Designing a nanobody against a FeoA family protein

The target, a FeoA family protein: MTDSLRTCPLGVEIEICKVDLTLRNRFRLNELGFREHERMRVIQKAGFGGRVVAHGSERIALDGATAKRILVEVR

The starting nanobody, numbered sequentially like the target: QVQLQESGGGLVQAGDSLRLSCTTSGSPISRLIMGWFRQAPGEEREFGASIKTGGSTDYADSVKGRFTISRDNAKNTVYLQMNSLKAEDTAVYYCAAAEPEPSGPFYEYKYWGQGTQVTVSS

This is the structural model for those sequences.
Amino acid sequence: MTDSLRTCPLGVEIEICKVDLTLRNRFRLNELGFREHERMRVIQKAGFGGRVVAHGSERIALDGATAKRILVEVR
Amino acid sequence: QVQLQESGGGLVQAGDSLRLSCTTSGSPISRLIMGWFRQAPGEEREFGASIKTGGSTDYADSVKGRFTISRDNAKNTVYLQMNSLKAEDTAVYYCAAAEPEPSGPFYEYKYWGQGTQVTVSS
Repeated sequence: MTDSLRTCPLGVEIEICKVDLTLRNRFRLNELGFREHERMRVIQKAGFGGRVVAHGSERIALDGATAKRILVEVR
Repeated sequence: QVQLQESGGGLVQAGDSLRLSCTTSGSPISRLIMGWFRQAPGEEREFGASIKTGGSTDYADSVKGRFTISRDNAKNTVYLQMNSLKAEDTAVYYCAAAEPEPSGPFYEYKYWGQGTQVTVSS
């Protein structure tokens, strides 16, 4: 089953499947570890559909429009 | 260059209140997104609260209504007021900061304090 960072459950490990964003934002997110097969966890919902994501020791906040364009698989 | 130092942690009883402070240097907090995270034993660092440059706030569901994040730009200090504390609030609390992107839809919490221990006994 394929979800996005906006639809996946909180607190479960997910695997990045696709970053369906503009080249500029995709490049920036790839630098932060948002690449195919990387494991992450959504740790919080934020306003307007936003999400806070844990990747190792890193914590990244995303707005809702961005979160829904990052496709994931629950692991 | 941004440096964060937490204070105000300690041992309290369930139902008590406690206020944490985070003193910031290297940049005015008016230019930063400030947050509080916490880490209970054996768990990963979890989101607690944030305050953006414009003053809007967000809270984890587990603390909403009990915790309040605020700031004093003149003192370059961010606070976490914690009311109705529970044993499950026991954790090391970390102050964190992010630089907002001028046009970006995401940001990383790059700067972290050393943490301050809060222990809530029942």

Every structure and outcome here is a computer prediction, and no binding has been measured.

What happens when S103D and G104D put acidic side chains into the nanobody's CDR3?

Result: The mutant scores far above the starting design and becomes the parent. Asp104 forms a salt bridge with target Arg28, where glycine had no lasting contact, while Asp103 gives up serine's hydrogen bond to target Arg24. Framework Phe47 also gains contact with target Val52. The new charge pair is the likeliest cause, though the swaps are not tested separately.

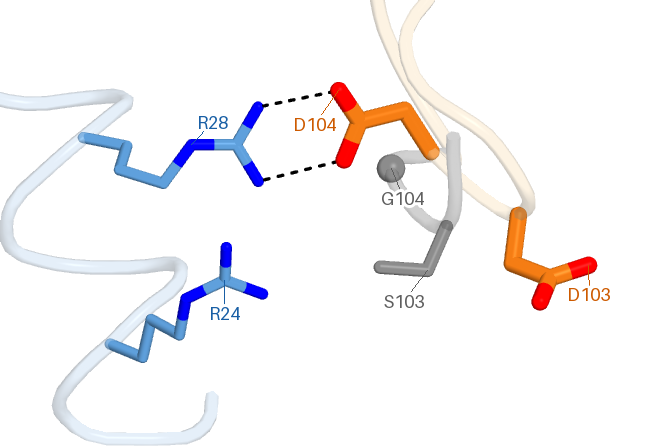
S103D and G104D near target Arg24 and Arg28, with old side chains gray, new ones orange and target residues blue. The close-ups each come from a single predicted structure, whose polar contacts are dashed; the description keeps to bonds found in a majority of the models.

How do D104W and F106L, both in CDR3, compare with this parent?

Result: The predicted loss is large, and the parent stays. The mutant cannot be placed reliably on the target. Tryptophan cannot keep Asp104's salt bridge, and leucine may fill less of the space Phe106 occupies against target Asn25, Arg28, Leu29, Leu32 and Leu62.

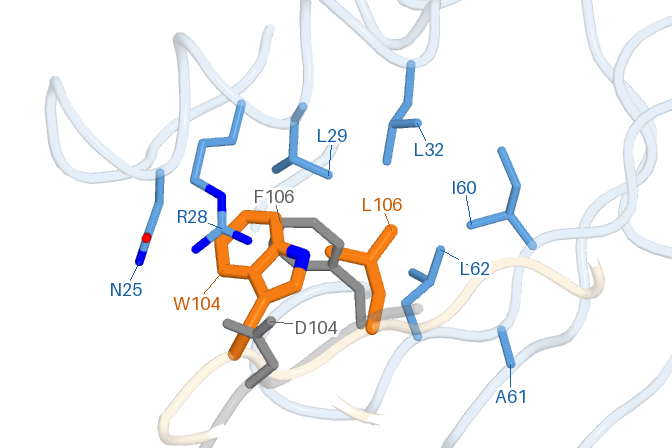
D104W and F106L with target Asn25, Arg28, Leu29, Leu32 and Leu62.

What about exchanging aromatic rings, with Y59W in CDR2 and Y107F in CDR3?

Result: The mutant scores level with the parent, which is kept. Trp59 retains the backbone hydrogen bond to target Gln44, and Phe107 still lies against target Ala61 and pairs with its backbone. Neither tyrosine hydroxyl seems essential.

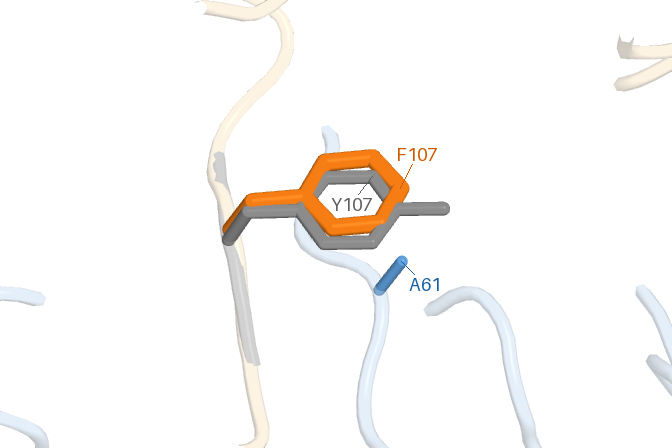
Y107F beside target Ala61.

What comes of shortening two CDR3 side chains with E101D and P105G?

Result: The pair is computed to be favorable, and this mutant is the new parent. Glu101 only grazes target Arg28 in the previous parent, whereas Asp101 forms a salt bridge with it. Gly105 keeps proline's backbone hydrogen bond with target Asp63 and adds one to target Thr66. Glycine's flexibility may let the loop settle closer, but either swap could supply the gain.

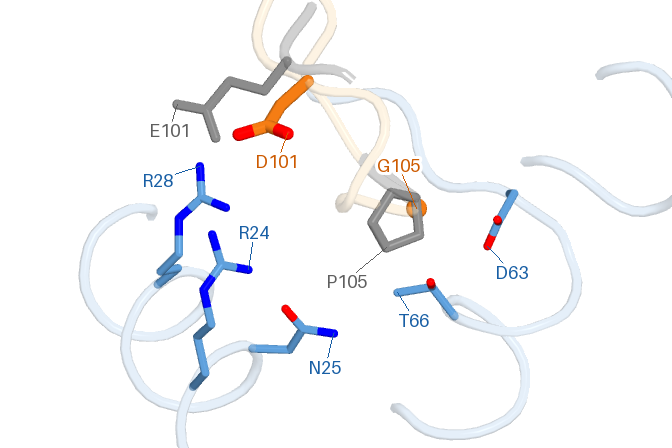
E101D and P105G among target Arg24, Arg28, Asp63 and Thr66.

Do the CDR1 swaps I29L and I33V make a difference?

Result: They bring a predicted gain and are carried into the parent. Neither position touches the target consistently before or after, so the contacts do not explain the improvement.

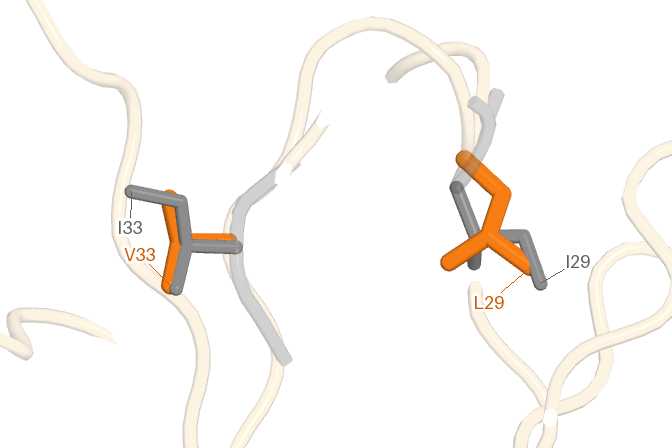
I29L and I33V, with no target residue near enough to draw.

How does the nanobody respond to Y59G in CDR2 with Y109V in CDR3?

Result: This mutant scores far below the parent and is dropped, with no dependable binding arrangement predicted. In the parent, Tyr59 hydrogen-bonds through its backbone to target Gln44, while Tyr109 rests against target Arg59 and pairs with its backbone. Valine offers that arginine much less surface, and glycine may loosen CDR2.

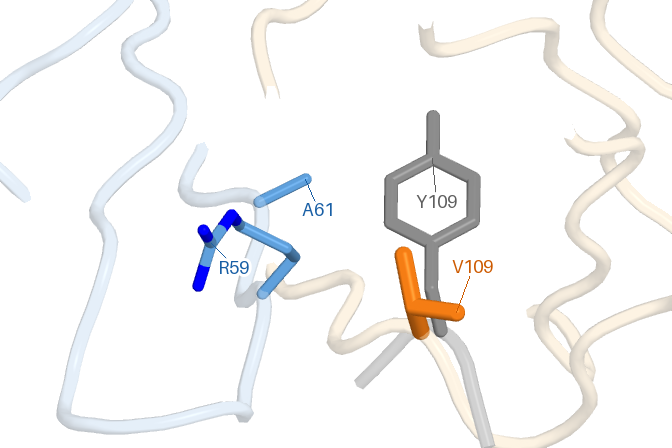
Y109V overlaid on the parent's pose, with target Arg59 and Ala61.

What is the effect of G105Y and Y107M in CDR3?

Result: The swaps are computed to be strongly unfavorable and are not kept. Tyr105 trades glycine's hydrogen bonds with target Asp63 and Thr66 for a backbone bond to target Asn25, while Met107 preserves the contacts with target Ala61. Farther away, the nanobody loses hydrogen bonds to target Gln44 and Ser57, despite some new packing. A bulky residue at 105 may displace the loop and shift the whole binder.

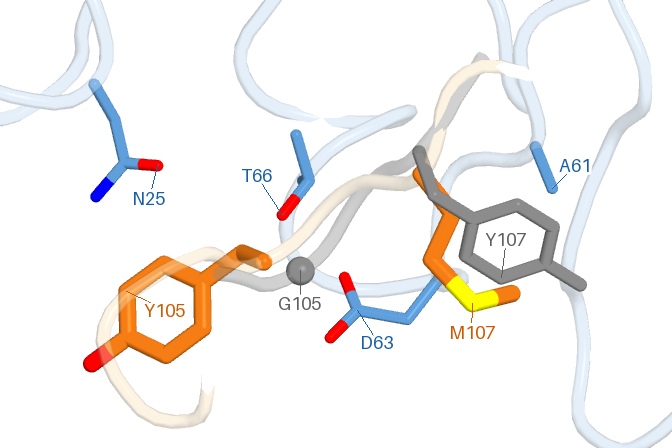
G105Y and Y107M with target Asn25, Ala61, Asp63 and Thr66.

How does a mutant with Y59P in CDR2 and D104Y in CDR3 fare?

Result: It scores below the parent, which stays. By now the parent's Asp104 forms salt bridges with target Arg24 and Arg28; tyrosine only leans against them and Asn25. Pro59, which has no backbone NH, loses the hydrogen bond to target Gln44, and bonds to target Ser57 and Thr66 also go. The added packing apparently cannot make up for these polar contacts.

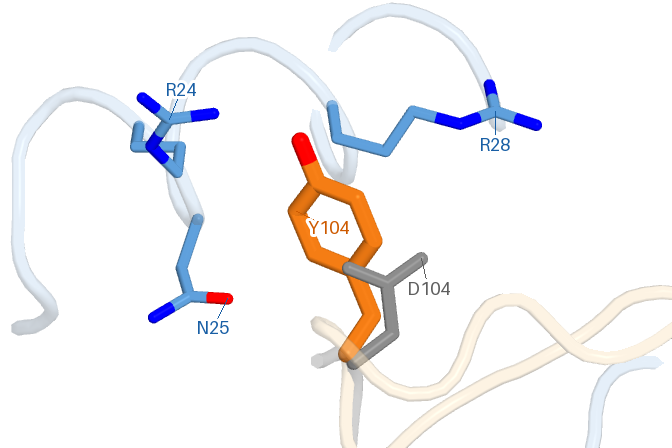
D104Y beside target Arg24, Asn25 and Arg28.

What follows from D58S in CDR2 together with F106W in CDR3?

Result: A loss is predicted, so the parent is unchanged. Asp58 sits against target Ala46 and hydrogen-bonds to the backbone of Gly47, and the shorter serine keeps neither contact. Trp106 still meets target Arg28, Leu29, Leu32 and Leu62, and now hydrogen-bonds to Asn25. That points toward D58S as the cost, although the larger ring may also fit less well.

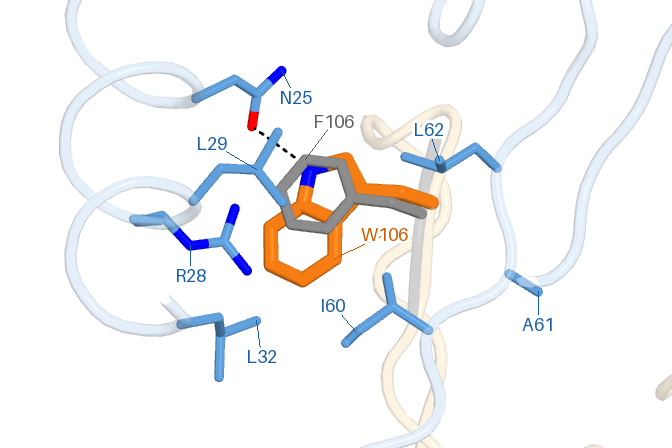
F106W with target Asn25, Arg28, Leu29, Leu32 and Leu62.

What if F106N and Y107L replace neighboring rings in CDR3?

Result: The mutant falls far below the parent and is set aside. Its position on the target is too uncertain to read contacts from. Small, polar asparagine is probably a poor partner for the target leucines around Phe106, and leucine at 107 lacks the flat ring that lies on target Ala61.

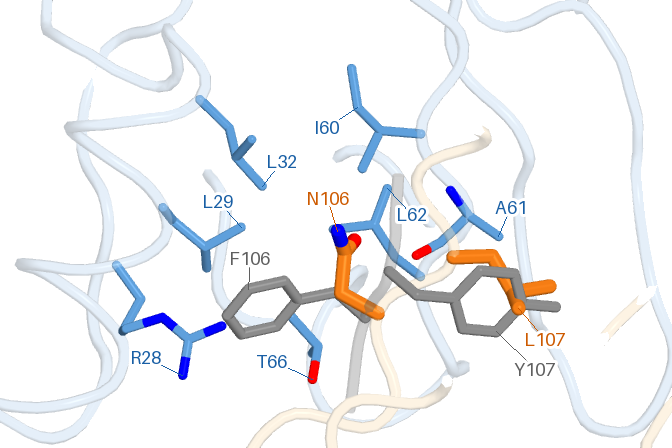
F106N and Y107L overlaid on the parent's pose, with target Leu29, Leu32, Ala61 and Leu62.

Where do D104G and G105L leave the CDR3 loop?

Result: The computed effect is strongly unfavorable, and the parent stands. Gly104 loses the salt bridges to target Arg24 and Arg28 and merely brushes target Asp63. Leu105 keeps the backbone bond with Asp63 but not the one to target Thr66. The nanobody's Asp103 picks up a salt bridge with Arg28, evidently without making good the loss.

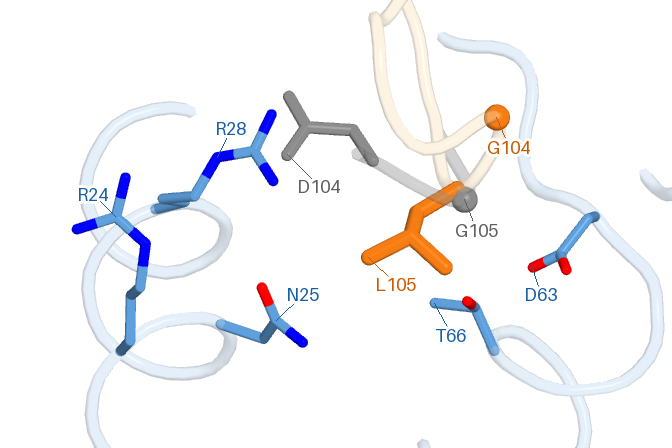
D104G and G105L among target Arg24, Arg28, Asp63 and Thr66.

What happens with D103S and Y109D, which move an acidic group along CDR3?

Result: A large predicted loss rules this mutant out, and no reliable complex emerges. Asp103 hardly reaches target Arg24 in the parent, and serine there only restores the starting residue, so Y109D is the likelier cause. Aspartate might seem suited to target Arg59, but it removes the ring lying against that side chain and puts negative charge near target Glu58.

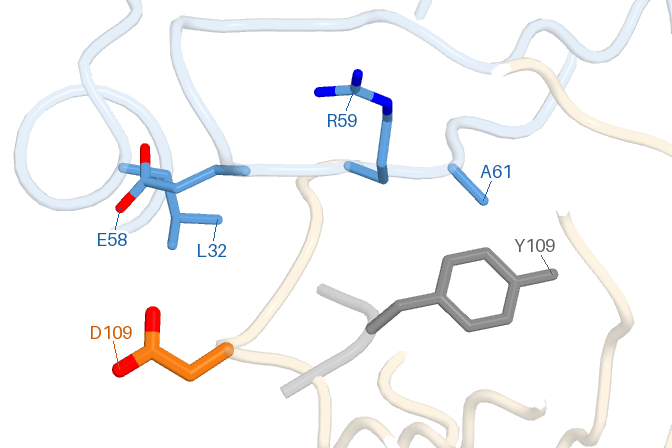
Y109D overlaid on the parent's pose, with target Glu58, Arg59 and Ala61.

How do Y59F in CDR2 and Y107H in CDR3 compare with the tyrosines?

Result: The pair is computed to be unfavorable and is left behind. Phe59 keeps the backbone bond to target Gln44, and His107 keeps both the backbone pairing and the packing with target Ala61, so the contacts do not account for the drop. Histidine's smaller, more polar ring may cover the alanine less well.

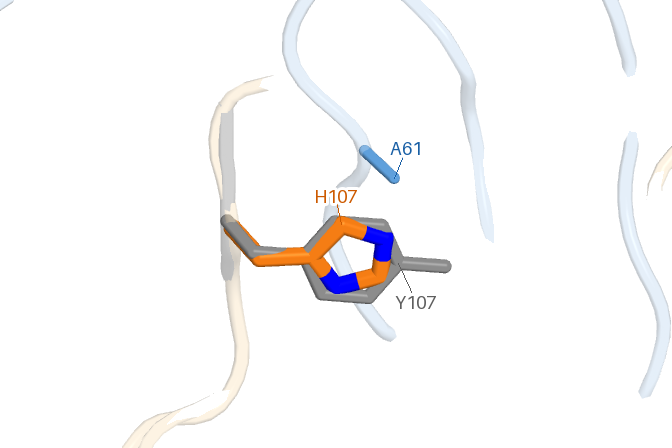
Y107H beside target Ala61.

What do the CDR3 swaps G105S and Y107I do?

Result: They score far below the parent, which remains in place. Ser105 holds on to target Asp63 but loses the bond to Thr66, while Ile107 keeps the contacts with target Ala61. Asp104 loses its salt bridge to target Arg28, and the nanobody's contacts with target Gln44 disappear, though Asp103 gains a salt bridge to target Arg24. Either serine's side chain or the branched isoleucine could be distorting the loop.

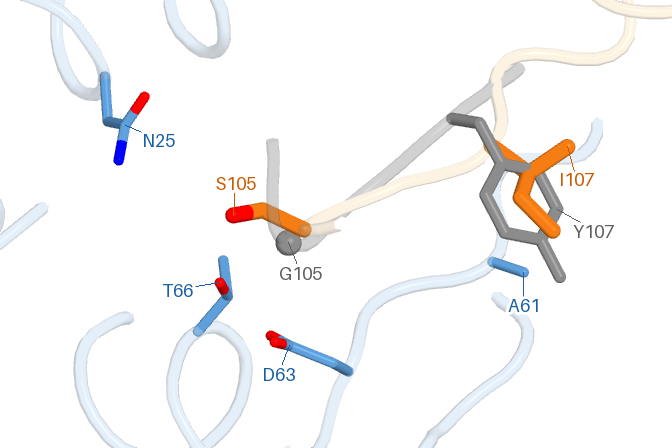
G105S and Y107I with target Asn25, Ala61, Asp63 and Thr66.

What is the outcome when D104N accompanies G105L in CDR3?

Result: Here the predicted loss is large, and neither swap is kept. Asparagine resembles aspartate in shape but has no charge, and the salt bridges from 104 to target Arg24 and Arg28 vanish. Leu105 touches target Asn25 and keeps the Asp63 bond, but loses the one to Thr66. Because G105L is present again, the cost of removing the charge cannot be separated out.

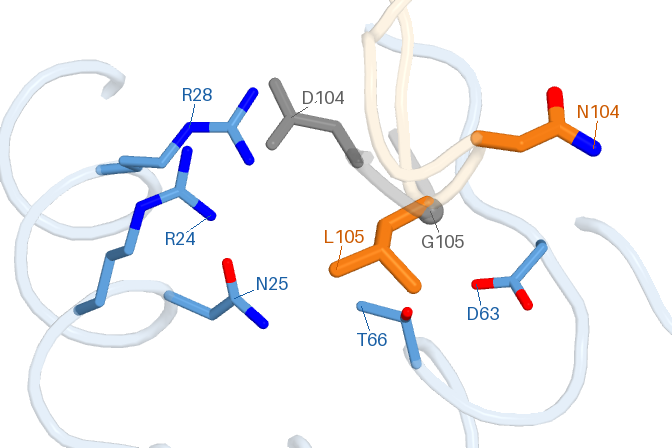
D104N and G105L among target Arg24, Asn25, Arg28, Asp63 and Thr66.

How does CDR3 respond to Y107R with Y109F?

Result: The mutant scores far below the parent and is discarded. Both residues keep their backbone pairing, but Arg107 no longer rests on target Ala61, nor Phe109 on target Arg59. Asp104 also loses its salt bridge to target Arg28, while Asp103 gains one to Arg24. Lost packing and added positive charge on an arginine-rich surface are both plausible causes.

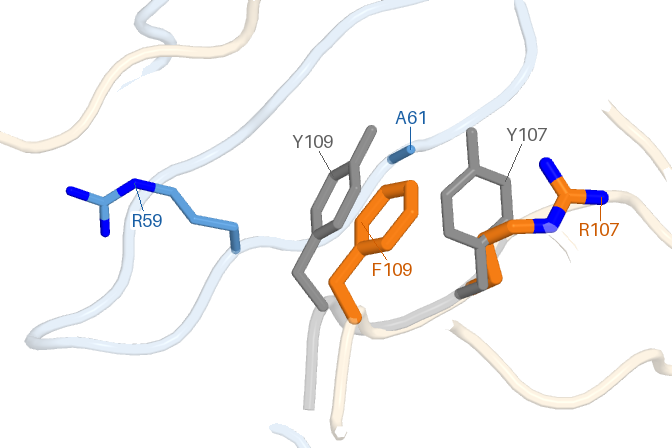
Y107R and Y109F with target Arg59 and Ala61.

The best design overall is the last parent, which scores far above the start and has a confidently predicted interface. It carries I29L, I33V, E101D, S103D, G104D and P105G.

Its sequence: QVQLQESGGGLVQAGDSLRLSCTTSGSPLSRLVMGWFRQAPGEEREFGASIKTGGSTDYADSVKGRFTISRDNAKNTVYLQMNSLKAEDTAVYYCAAAEPDPDDGFYEYKYWGQGTQVTVSS

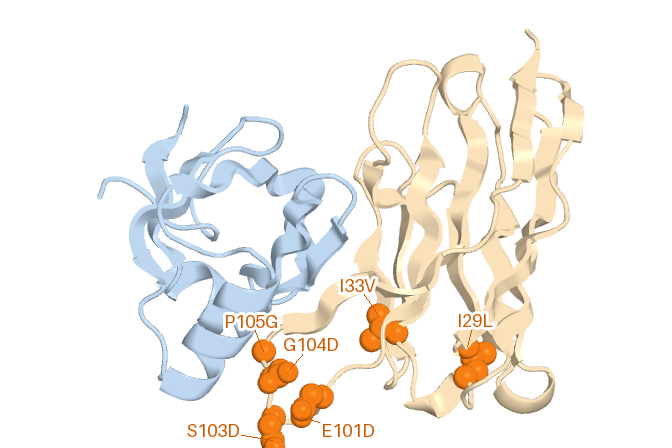
The final complex, with the target pale blue, the nanobody pale orange and side chains changed from the start as orange spheres.

Since every mutant combines swaps, single-position lessons are inferences. The predictions favor a CDR3 with aspartates at 101 and 104 facing target Arg24 and Arg28, glycine at 105 bonding to target Asp63 and Thr66, and phenylalanine at 106 against target Leu29, Leu32 and Leu62. They also favor tyrosine or phenylalanine at 107 on target Ala61 and tyrosine at 109 on target Arg59, each paired backbone to backbone with the target's strand.

Outside CDR3, the favored design keeps Asp58 by target Ala46 and Gly47 and a large aromatic residue at 59, whose backbone bonds to target Gln44. Framework Phe37 and Trp112 flank target Arg59, and Glu44 pairs with target Arg41. The predictions argue against neutralizing 104, enlarging 105, shortening 58, or removing the rings at 59, 106, 107 and 109.